Biochemist: The target is a bacterial putative restriction endonuclease domain-containing protein, possibly just one domain of it: MSTPPKTFITPEQYLEHERKAEYKSEYYHGEVFAMSGVSRKHDLIAAQLHLLVGQHLRGKKCRWHTADMRVLVAPSGLYTYPDLSATCEEPQYADAHVDTLINPTLIVEITSPS

The starting design is an antibody Fv: VH: QVQLQQSDAELVKPGASVKISCKASGYTFTDYLMHWAKQKPEQGLEWIGYISPYDGDTKYNEKFKGKATLTADKSSSTAYMQLNSLTSEDSAVYFCKRGDYAHWGQGTTLTVSS VL: DIQMTQSPASLSVSVGETVTITCRASENARGVLAWYQQKQGKSPQLLVYAADNLADGVPSRFSGSGSGTQYSLKINSLQSEDFGSYYCQHSTRRAITFGGGTRLEIK

Folding the sequences together gives this model.
Amino acid sequence: MSTPPKTFITPEQYLEHERKAEYKSEYYHGEVFAMSGVSRKHDLIAAQLHLLVGQHLRGKKCRWHTADMRVLVAPSGLYTYPDLSATCEEPQYADAHVDTLINPTLIVEITSPS
Amino acid sequence: QVQLQQSDAELVKPGASVKISCKASGYTFTDYLMHWAKQKPEQGLEWIGYISPYDGDTKYNEKFKGKATLTADKSSSTAYMQLNSLTSEDSAVYFCKRGDYAHWGQGTTLTVSS
Amino acid sequence: DIQMTQSPASLSVSVGETVTITCRASENARGVLAWYQQKQGKSPQLLVYAADNLADGVPSRFSGSGSGTQYSLKINSLQSEDFGSYYCQHSTRRAITFGGGTRLEIK
Repeated sequence: MSTPPKTFITPEQYLEHERKAEYKSEYYHGEVFAMSGVSRKHDLIAAQLHLLVGQHLRGKKCRWHTADMRVLVAPSGLYTYPDLSATCEEPQYADAHVDTLINPTLIVEITSPS
Repeated sequence: QVQLQQSDAELVKPGASVKISCKASGYTFTDYLMHWAKQKPEQGLEWIGYISPYDGDTKYNEKFKGKATLTADKSSSTAYMQLNSLTSEDSAVYFCKRGDYAHWGQGTTLTVSS
Repeated sequence: DIQMTQSPASLSVSVGETVTITCRASENARGVLAWYQQKQGKSPQLLVYAADNLADGVPSRFSGSGSGTQYSLKINSLQSEDFGSYYCQHSTRRAITFGGGTRLEIK
């Protein structure tokens, strides 16, 4: 019996590699996916999204994050970087690195027509 | 030990439908996406879509929307692809593959002949 | 969706030669690129994943390299069992894209 293929990736293995990676990737059911690049139009929309959501959440017990925050989208098991993520509860993280939010209240993705 | 066993070759008339199966064994069926690909002899490999057996989430190549329908049955560890309104352009070998790159079914040859 | 242009489409070479097959992506593929070998009548078999990681059981004469928009599969000291077709693959959650393939034939 040959060694199991190294292409199988657990969430723990994905996170370990992702912390060292030059480019962001997504993880979904044992598979790693590339993320598309960001166009100027997408970036401008993301800026407006953050302005409007920030105005709405001001004064509430919420934190929100840019696309640099990695998020576990439960219950699907997707690890990704949403254009905006927020939690209005005590934030919970995947592990002691405190870099992967697992209990978002809100996730927003901007679809790009590229 | 991981095995993807596809259904037998099909010879069908134009306008018919066919349902190709892919029975998984040797692993937890719901842990991986199941992808499908088409191969015509001189045209290479073409991705059709995936299904998550975990929750039924699907994604289709735009070219195959309306042509292909992907389903999965957890109780039998079997993924299915139905192809509708068959024409001679649908004559090809069809593969299922697990989302970790390394495991492919043996292929199912579909011949659409008048 | 990203497009993958694979070259050459076919190549006739002798045992012992060194071969390089390339895939060019229309956008930065970010190192998410796999290479497959397919023998006639058989399923594809994984050679390389994540651009430069050799899959278990694949001979060390195979290697992958590249970044950005340009990726290569190199076969050193080609063996008789290496003839067949080769494909690259790029993956996003929206689409899996294969290169057009390279048929490697004995000269």

How does it sit on the target?

Structural biologist: Every structure and binding outcome here is a computed prediction, with nothing measured. Numbering runs sequentially along each chain, not by an antibody scheme.

The heavy chain gathers around target Tyr28, His29 and Glu31. Light CDR-L3 lies against the target strand carrying Phe33 and Ala34, while CDR-L1 reaches target Tyr23. Both chains touch the target loop from Pro5 to Phe8.

Biochemist: What does heavy Tyr101Asp do in CDR-H3?

Structural biologist: It is predicted to impair binding, so the starting design remains our reference, the best so far. The tyrosine rests against target Thr7 and hydrogen-bonds to the backbone of target Val32. Aspartate gives up both contacts and puts a negative charge near target Glu31, which probably repels it.

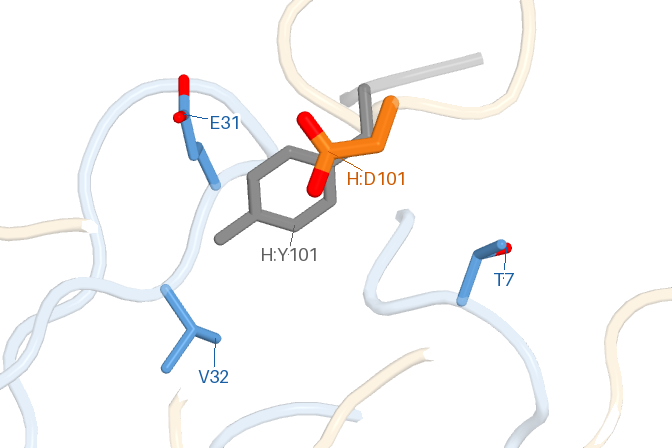
Heavy Tyr101Asp near target Thr7, Glu31 and Val32, with the old side chain gray, the new one orange and target residues blue. Each close-up shows one of several predicted models, with close polar atoms joined by dashes; the discussion ignores those that don't recur across predictions.

Biochemist: And light Ser91Gly, in CDR-L3?

Structural biologist: That gives a large predicted loss. Serine lies against target Phe33 and shares a backbone hydrogen bond with target Ala34. Glycine may make the loop too flexible to hold that pairing, but the mutant cannot be placed reliably enough to tell.

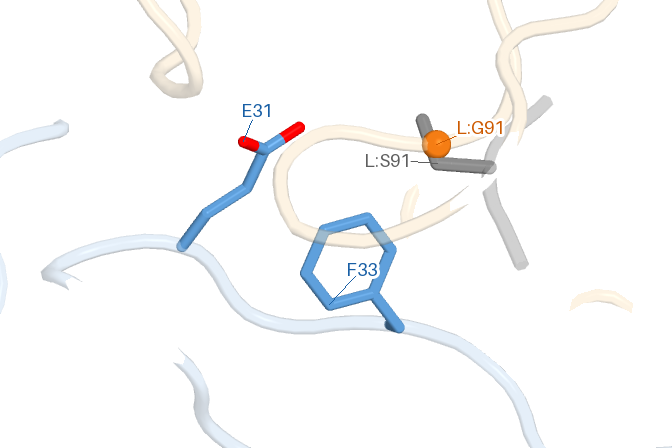
Light Ser91Gly overlaid on the reference pose, with target Glu31 and Phe33.

Biochemist: What about light Arg93Asn, in the same loop?

Structural biologist: This mutant is predicted to bind better and becomes the reference. Arginine forms a salt bridge with target Glu26 and leans on target Phe33 and Leu78. Asparagine instead pairs backbone to backbone with target Ala34 and hydrogen-bonds to both the side chain and backbone of target Ser36. Meanwhile, light Arg94 takes over the contacts with target Glu26 and Phe33. The likely advantage is that the loop adds hydrogen bonds while still supplying a salt bridge.

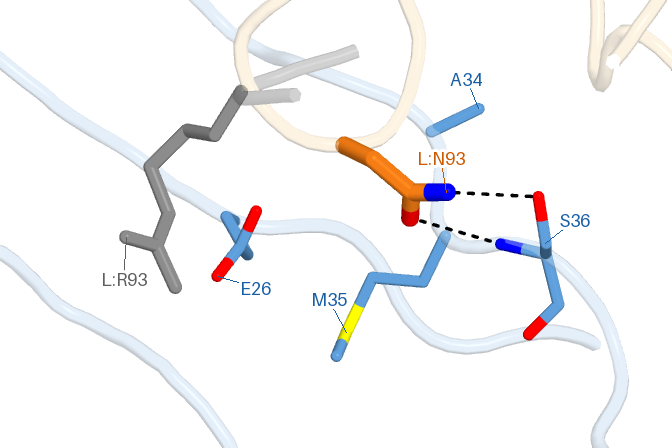
Light Arg93Asn, with the earlier binder overlaid on the new pose beside target Glu26, Ala34, Met35 and Ser36.

Biochemist: How does light Ala29Val fare, in CDR-L1?

Structural biologist: It brings a predicted gain and is carried forward. Either side chain only grazes target Ala34, so direct contact doesn't explain the result. Nearby, light Val32 now meets target Val32, and light Thr92 gains contact with target Met35 while losing its hydrogen bond to the backbone of target Ala34. The extra bulk may adjust how the loops settle.

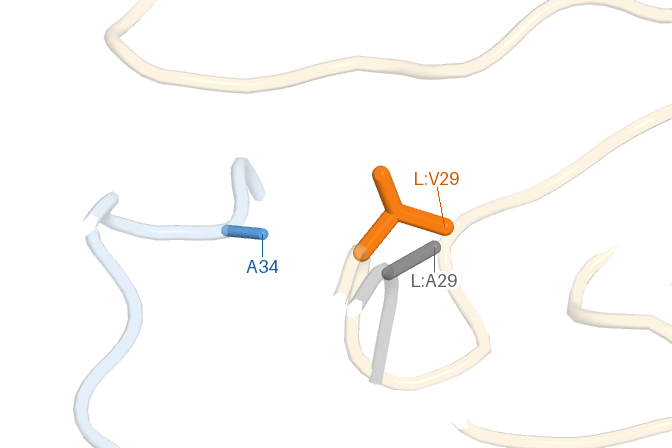
Light Ala29Val beside target Ala34.

Biochemist: What happens with light Tyr49Asp, in the framework?

Structural biologist: It is predicted to bind far worse. The tyrosine sits against target Thr7, offering a broad surface that a short, charged aspartate probably cannot replace. The mutant's pose is too uncertain to describe new contacts.

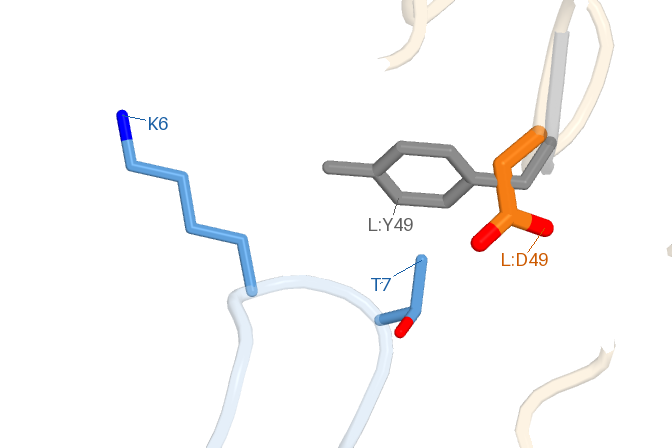
Light Tyr49Asp overlaid on the reference pose, with target Lys6 and Thr7.

Biochemist: And light Arg94Glu, back in CDR-L3?

Structural biologist: The predicted loss is large. Arginine pairs with the charge of target Glu26 and lies along target Phe33 and Leu78. Glutamate finds no lasting contact, plausibly because the two acids repel. The whole pose shifts, and heavy Tyr32 and Tyr50 lose their contacts with target Phe8 and Tyr28, respectively.

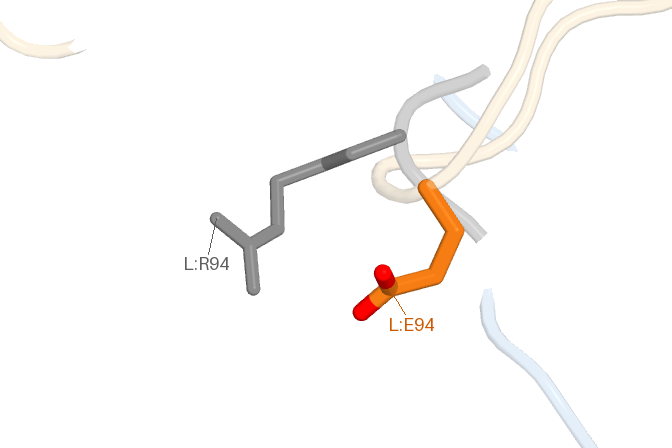
Light Arg94Glu, with the earlier binder overlaid on the new pose.

Biochemist: What does light Ser91Lys do?

Structural biologist: It is predicted to improve binding, and joins light Ala29Val/Arg93Asn in the reference. Lysine preserves serine's contact with target Phe33 and its backbone bond to target Ala34, and also reaches target Glu31 to form a salt bridge. That charge pair is the likeliest benefit. Elsewhere, light Glu27 picks up target Ser36 and Gly37, while heavy Leu33 lets go of target Phe33.

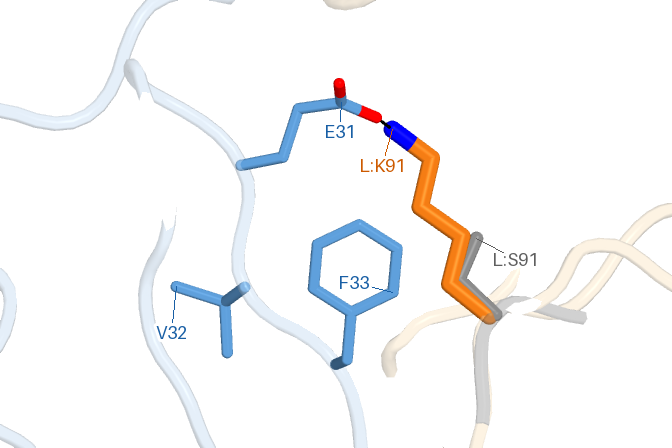
Light Ser91Lys with target Glu31, Val32 and Phe33.

Biochemist: In that setting, what about light Asn93Arg?

Structural biologist: The reversion is predicted to bind worse, so asparagine stays. Arginine recovers its salt bridge to target Glu26 and its contacts with target Phe33 and Leu78, but sacrifices the hydrogen bonds to target Ala34 and Ser36. Those bonds seem the better use of this position, since light Arg94 can supply the salt bridge.

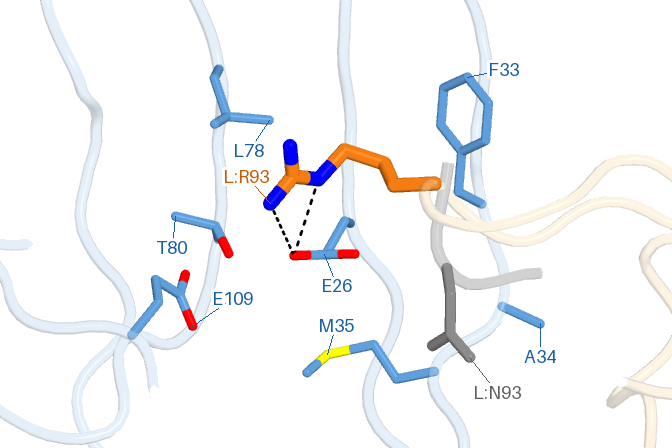
Light Asn93Arg with target Glu26, Phe33, Ala34 and Leu78.

Biochemist: How about heavy Asp100Ile, in CDR-H3?

Structural biologist: That is predicted to impair binding severely. In the reference, aspartate nestles against target Thr7 and hydrogen-bonds to it through both backbone and side chain. Isoleucine, whose side chain cannot hydrogen-bond, touches target Gly30 instead. Losing the polar attachment probably matters most, though light Glu27 also loses its contacts.

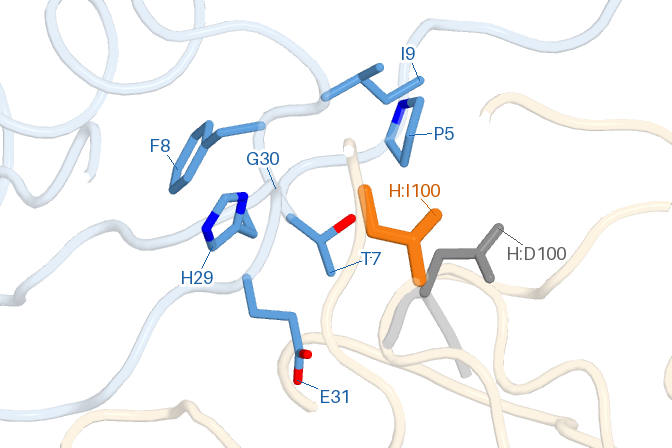
Heavy Asp100Ile with target Thr7, Phe8, Gly30 and Glu31.

Biochemist: And light Lys91Arg?

Structural biologist: It comes out as a predicted loss. Arginine retains the salt bridge to target Glu31 and the contacts with target Phe33 and Ala34. However, CDR-L1 loses contacts with target Tyr23, Val32 and Ser36. The bulkier charged group may disturb the neighboring loop, which suggests that shape matters here as well as charge.

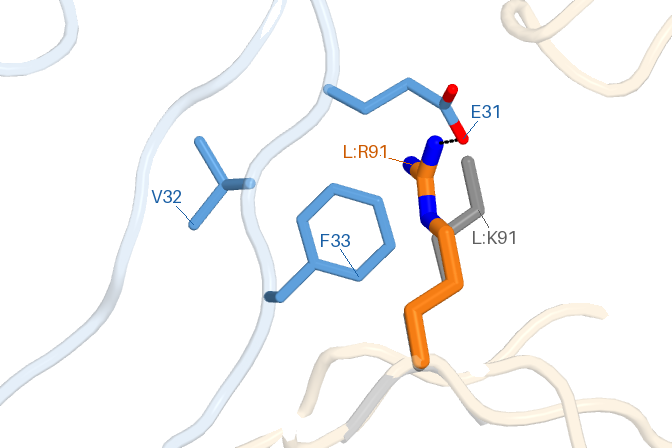
Light Lys91Arg with target Glu31, Val32 and Phe33.

Biochemist: What comes of heavy Tyr54Arg, in CDR-H2?

Structural biologist: The mutant is predicted to bind worse. Both side chains lie against target His29, while light Arg30 moves its hydrogen bond from the backbone of target Tyr23 to that of Met35. An aromatic ring may suit the histidine better, but the contacts give no clear explanation.

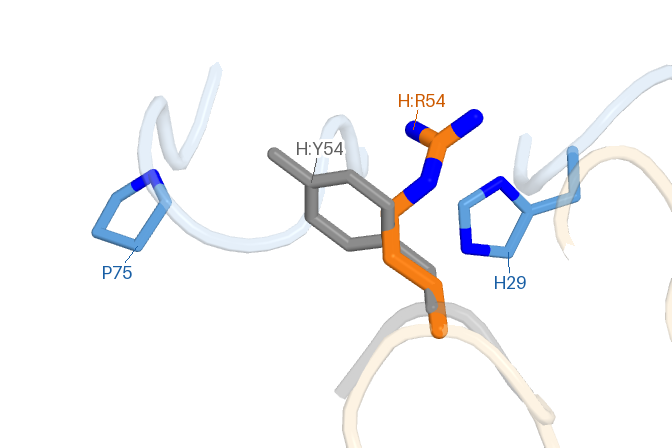
Heavy Tyr54Arg with target His29 and Pro75.

Biochemist: What about heavy Asp100Ala?

Structural biologist: There is a large predicted loss. Alanine touches target Phe8, the hydrogen bonds to target Thr7 disappear, and the pose shifts. With both a small and a bulky nonpolar replacement faring badly, the missing polar bonds are a likelier cause than size.

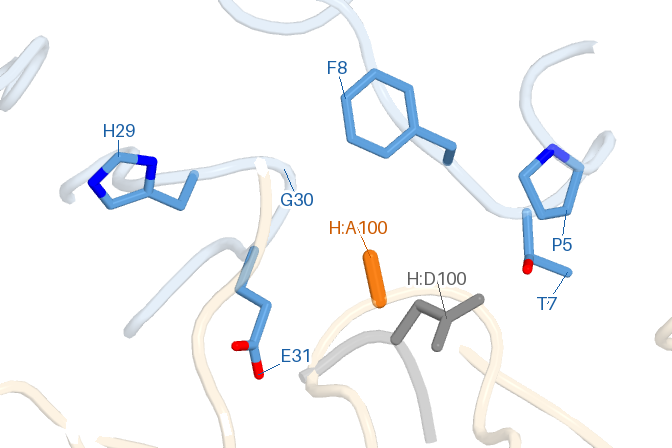
Heavy Asp100Ala with target Pro5, Thr7, Phe8 and Gly30.

Biochemist: How does light Tyr49Gln compare with the reference?

Structural biologist: It is predicted to impair binding. Tyrosine now spans target Lys6 and Thr7, whereas glutamine touches only the threonine. Light Asp56 gains a salt bridge to target Lys6, but heavy Tyr101 loses target Thr7 and light Glu27 loses its contacts. Together with the aspartate mutant here, this suggests that the broad ring is useful.

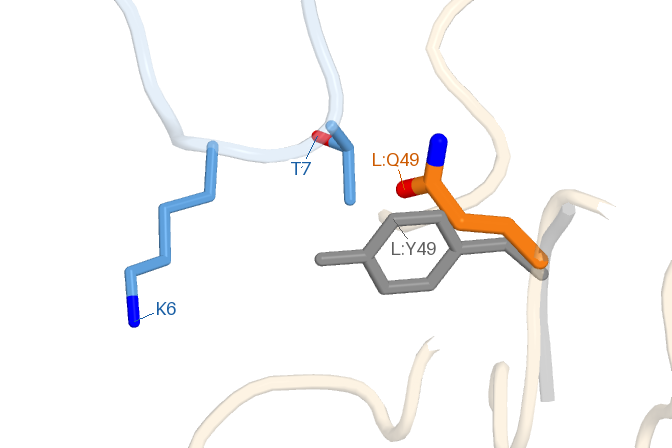
Light Tyr49Gln with target Lys6 and Thr7.

Biochemist: And light Arg94Tyr?

Structural biologist: This one is predicted to bind much worse. Tyrosine still lies against target Glu26, Phe33 and Leu78, and hydrogen-bonds to target Glu26 and Thr80, but the salt bridge is gone. Since neither tyrosine nor glutamate can stand in for arginine, its positive charge appears important.

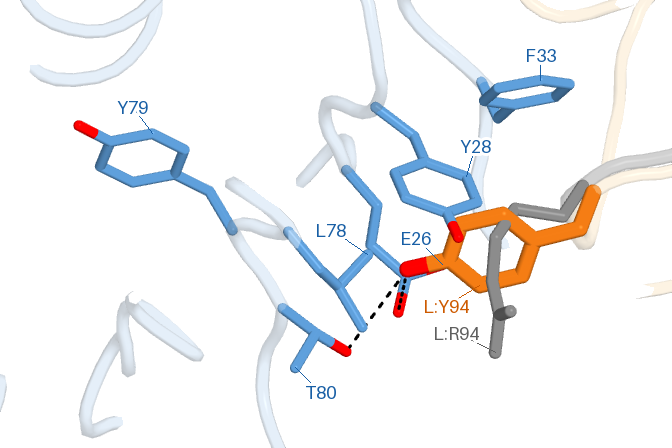
Light Arg94Tyr with target Glu26, Phe33, Leu78 and Thr80.

Biochemist: What does heavy Gly99Asp do in CDR-H3?

Structural biologist: It produces a large predicted loss. Glycine just brushes target Glu31, so aspartate could crowd the site, repel that glutamate or strain the loop. With no dependable pose for the mutant, these remain possibilities.

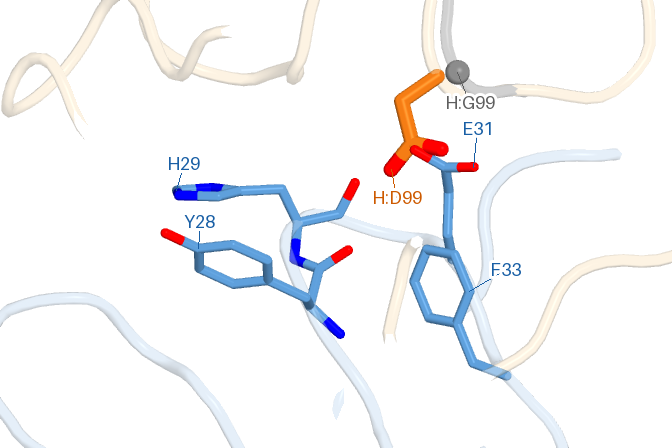
Heavy Gly99Asp overlaid on the reference pose, with target Tyr28, His29, Glu31 and Phe33.

Biochemist: Which design comes out best overall?

Structural biologist: The one carrying light Ala29Val/Ser91Lys/Arg93Asn, with the heavy chain unchanged. It is predicted to bind far better than the start, and its interface is modelled with confidence.

Its sequence is: VH: QVQLQQSDAELVKPGASVKISCKASGYTFTDYLMHWAKQKPEQGLEWIGYISPYDGDTKYNEKFKGKATLTADKSSSTAYMQLNSLTSEDSAVYFCKRGDYAHWGQGTTLTVSS VL: DIQMTQSPASLSVSVGETVTITCRASENVRGVLAWYQQKQGKSPQLLVYAADNLADGVPSRFSGSGSGTQYSLKINSLQSEDFGSYYCQHKTNRAITFGGGTRLEIK

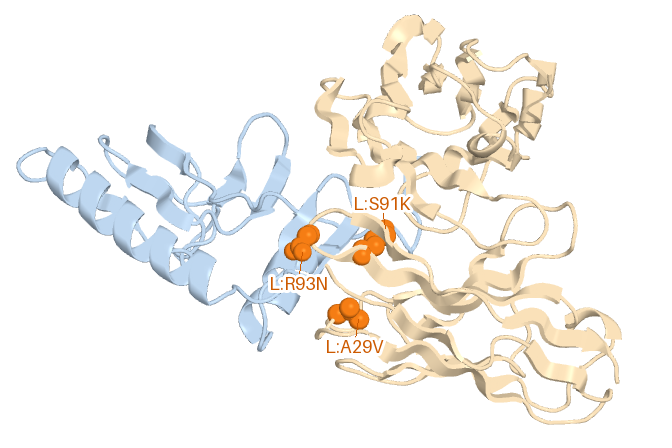
The final complex, with the target pale blue, the binder pale orange and the side chains of light Ala29Val/Ser91Lys/Arg93Asn as orange spheres.

Biochemist: So what does this target want from a binder?

Structural biologist: The predictions favor a positive partner for each of two strand glutamates: light Lys91 for target Glu31 and light Arg94 for target Glu26, both also resting on target Phe33. Between them, they favor a short polar residue, light Asn93, bonding to target Ala34 and Ser36. Valine is preferred to alanine at light position 29, probably indirectly.

Around target Thr7, the preference is for hydrogen bonds from heavy Asp100 and aromatic surfaces from heavy Tyr101 and light Tyr49. Another ring, heavy Tyr54, suits target His29.

The predictions argue against acidic side chains near those two target glutamates, as at heavy positions 99 and 101 or light position 94, and against nonpolar replacements for heavy Asp100. They also disfavor tyrosine at light position 94, and glycine or arginine in place of light Lys91.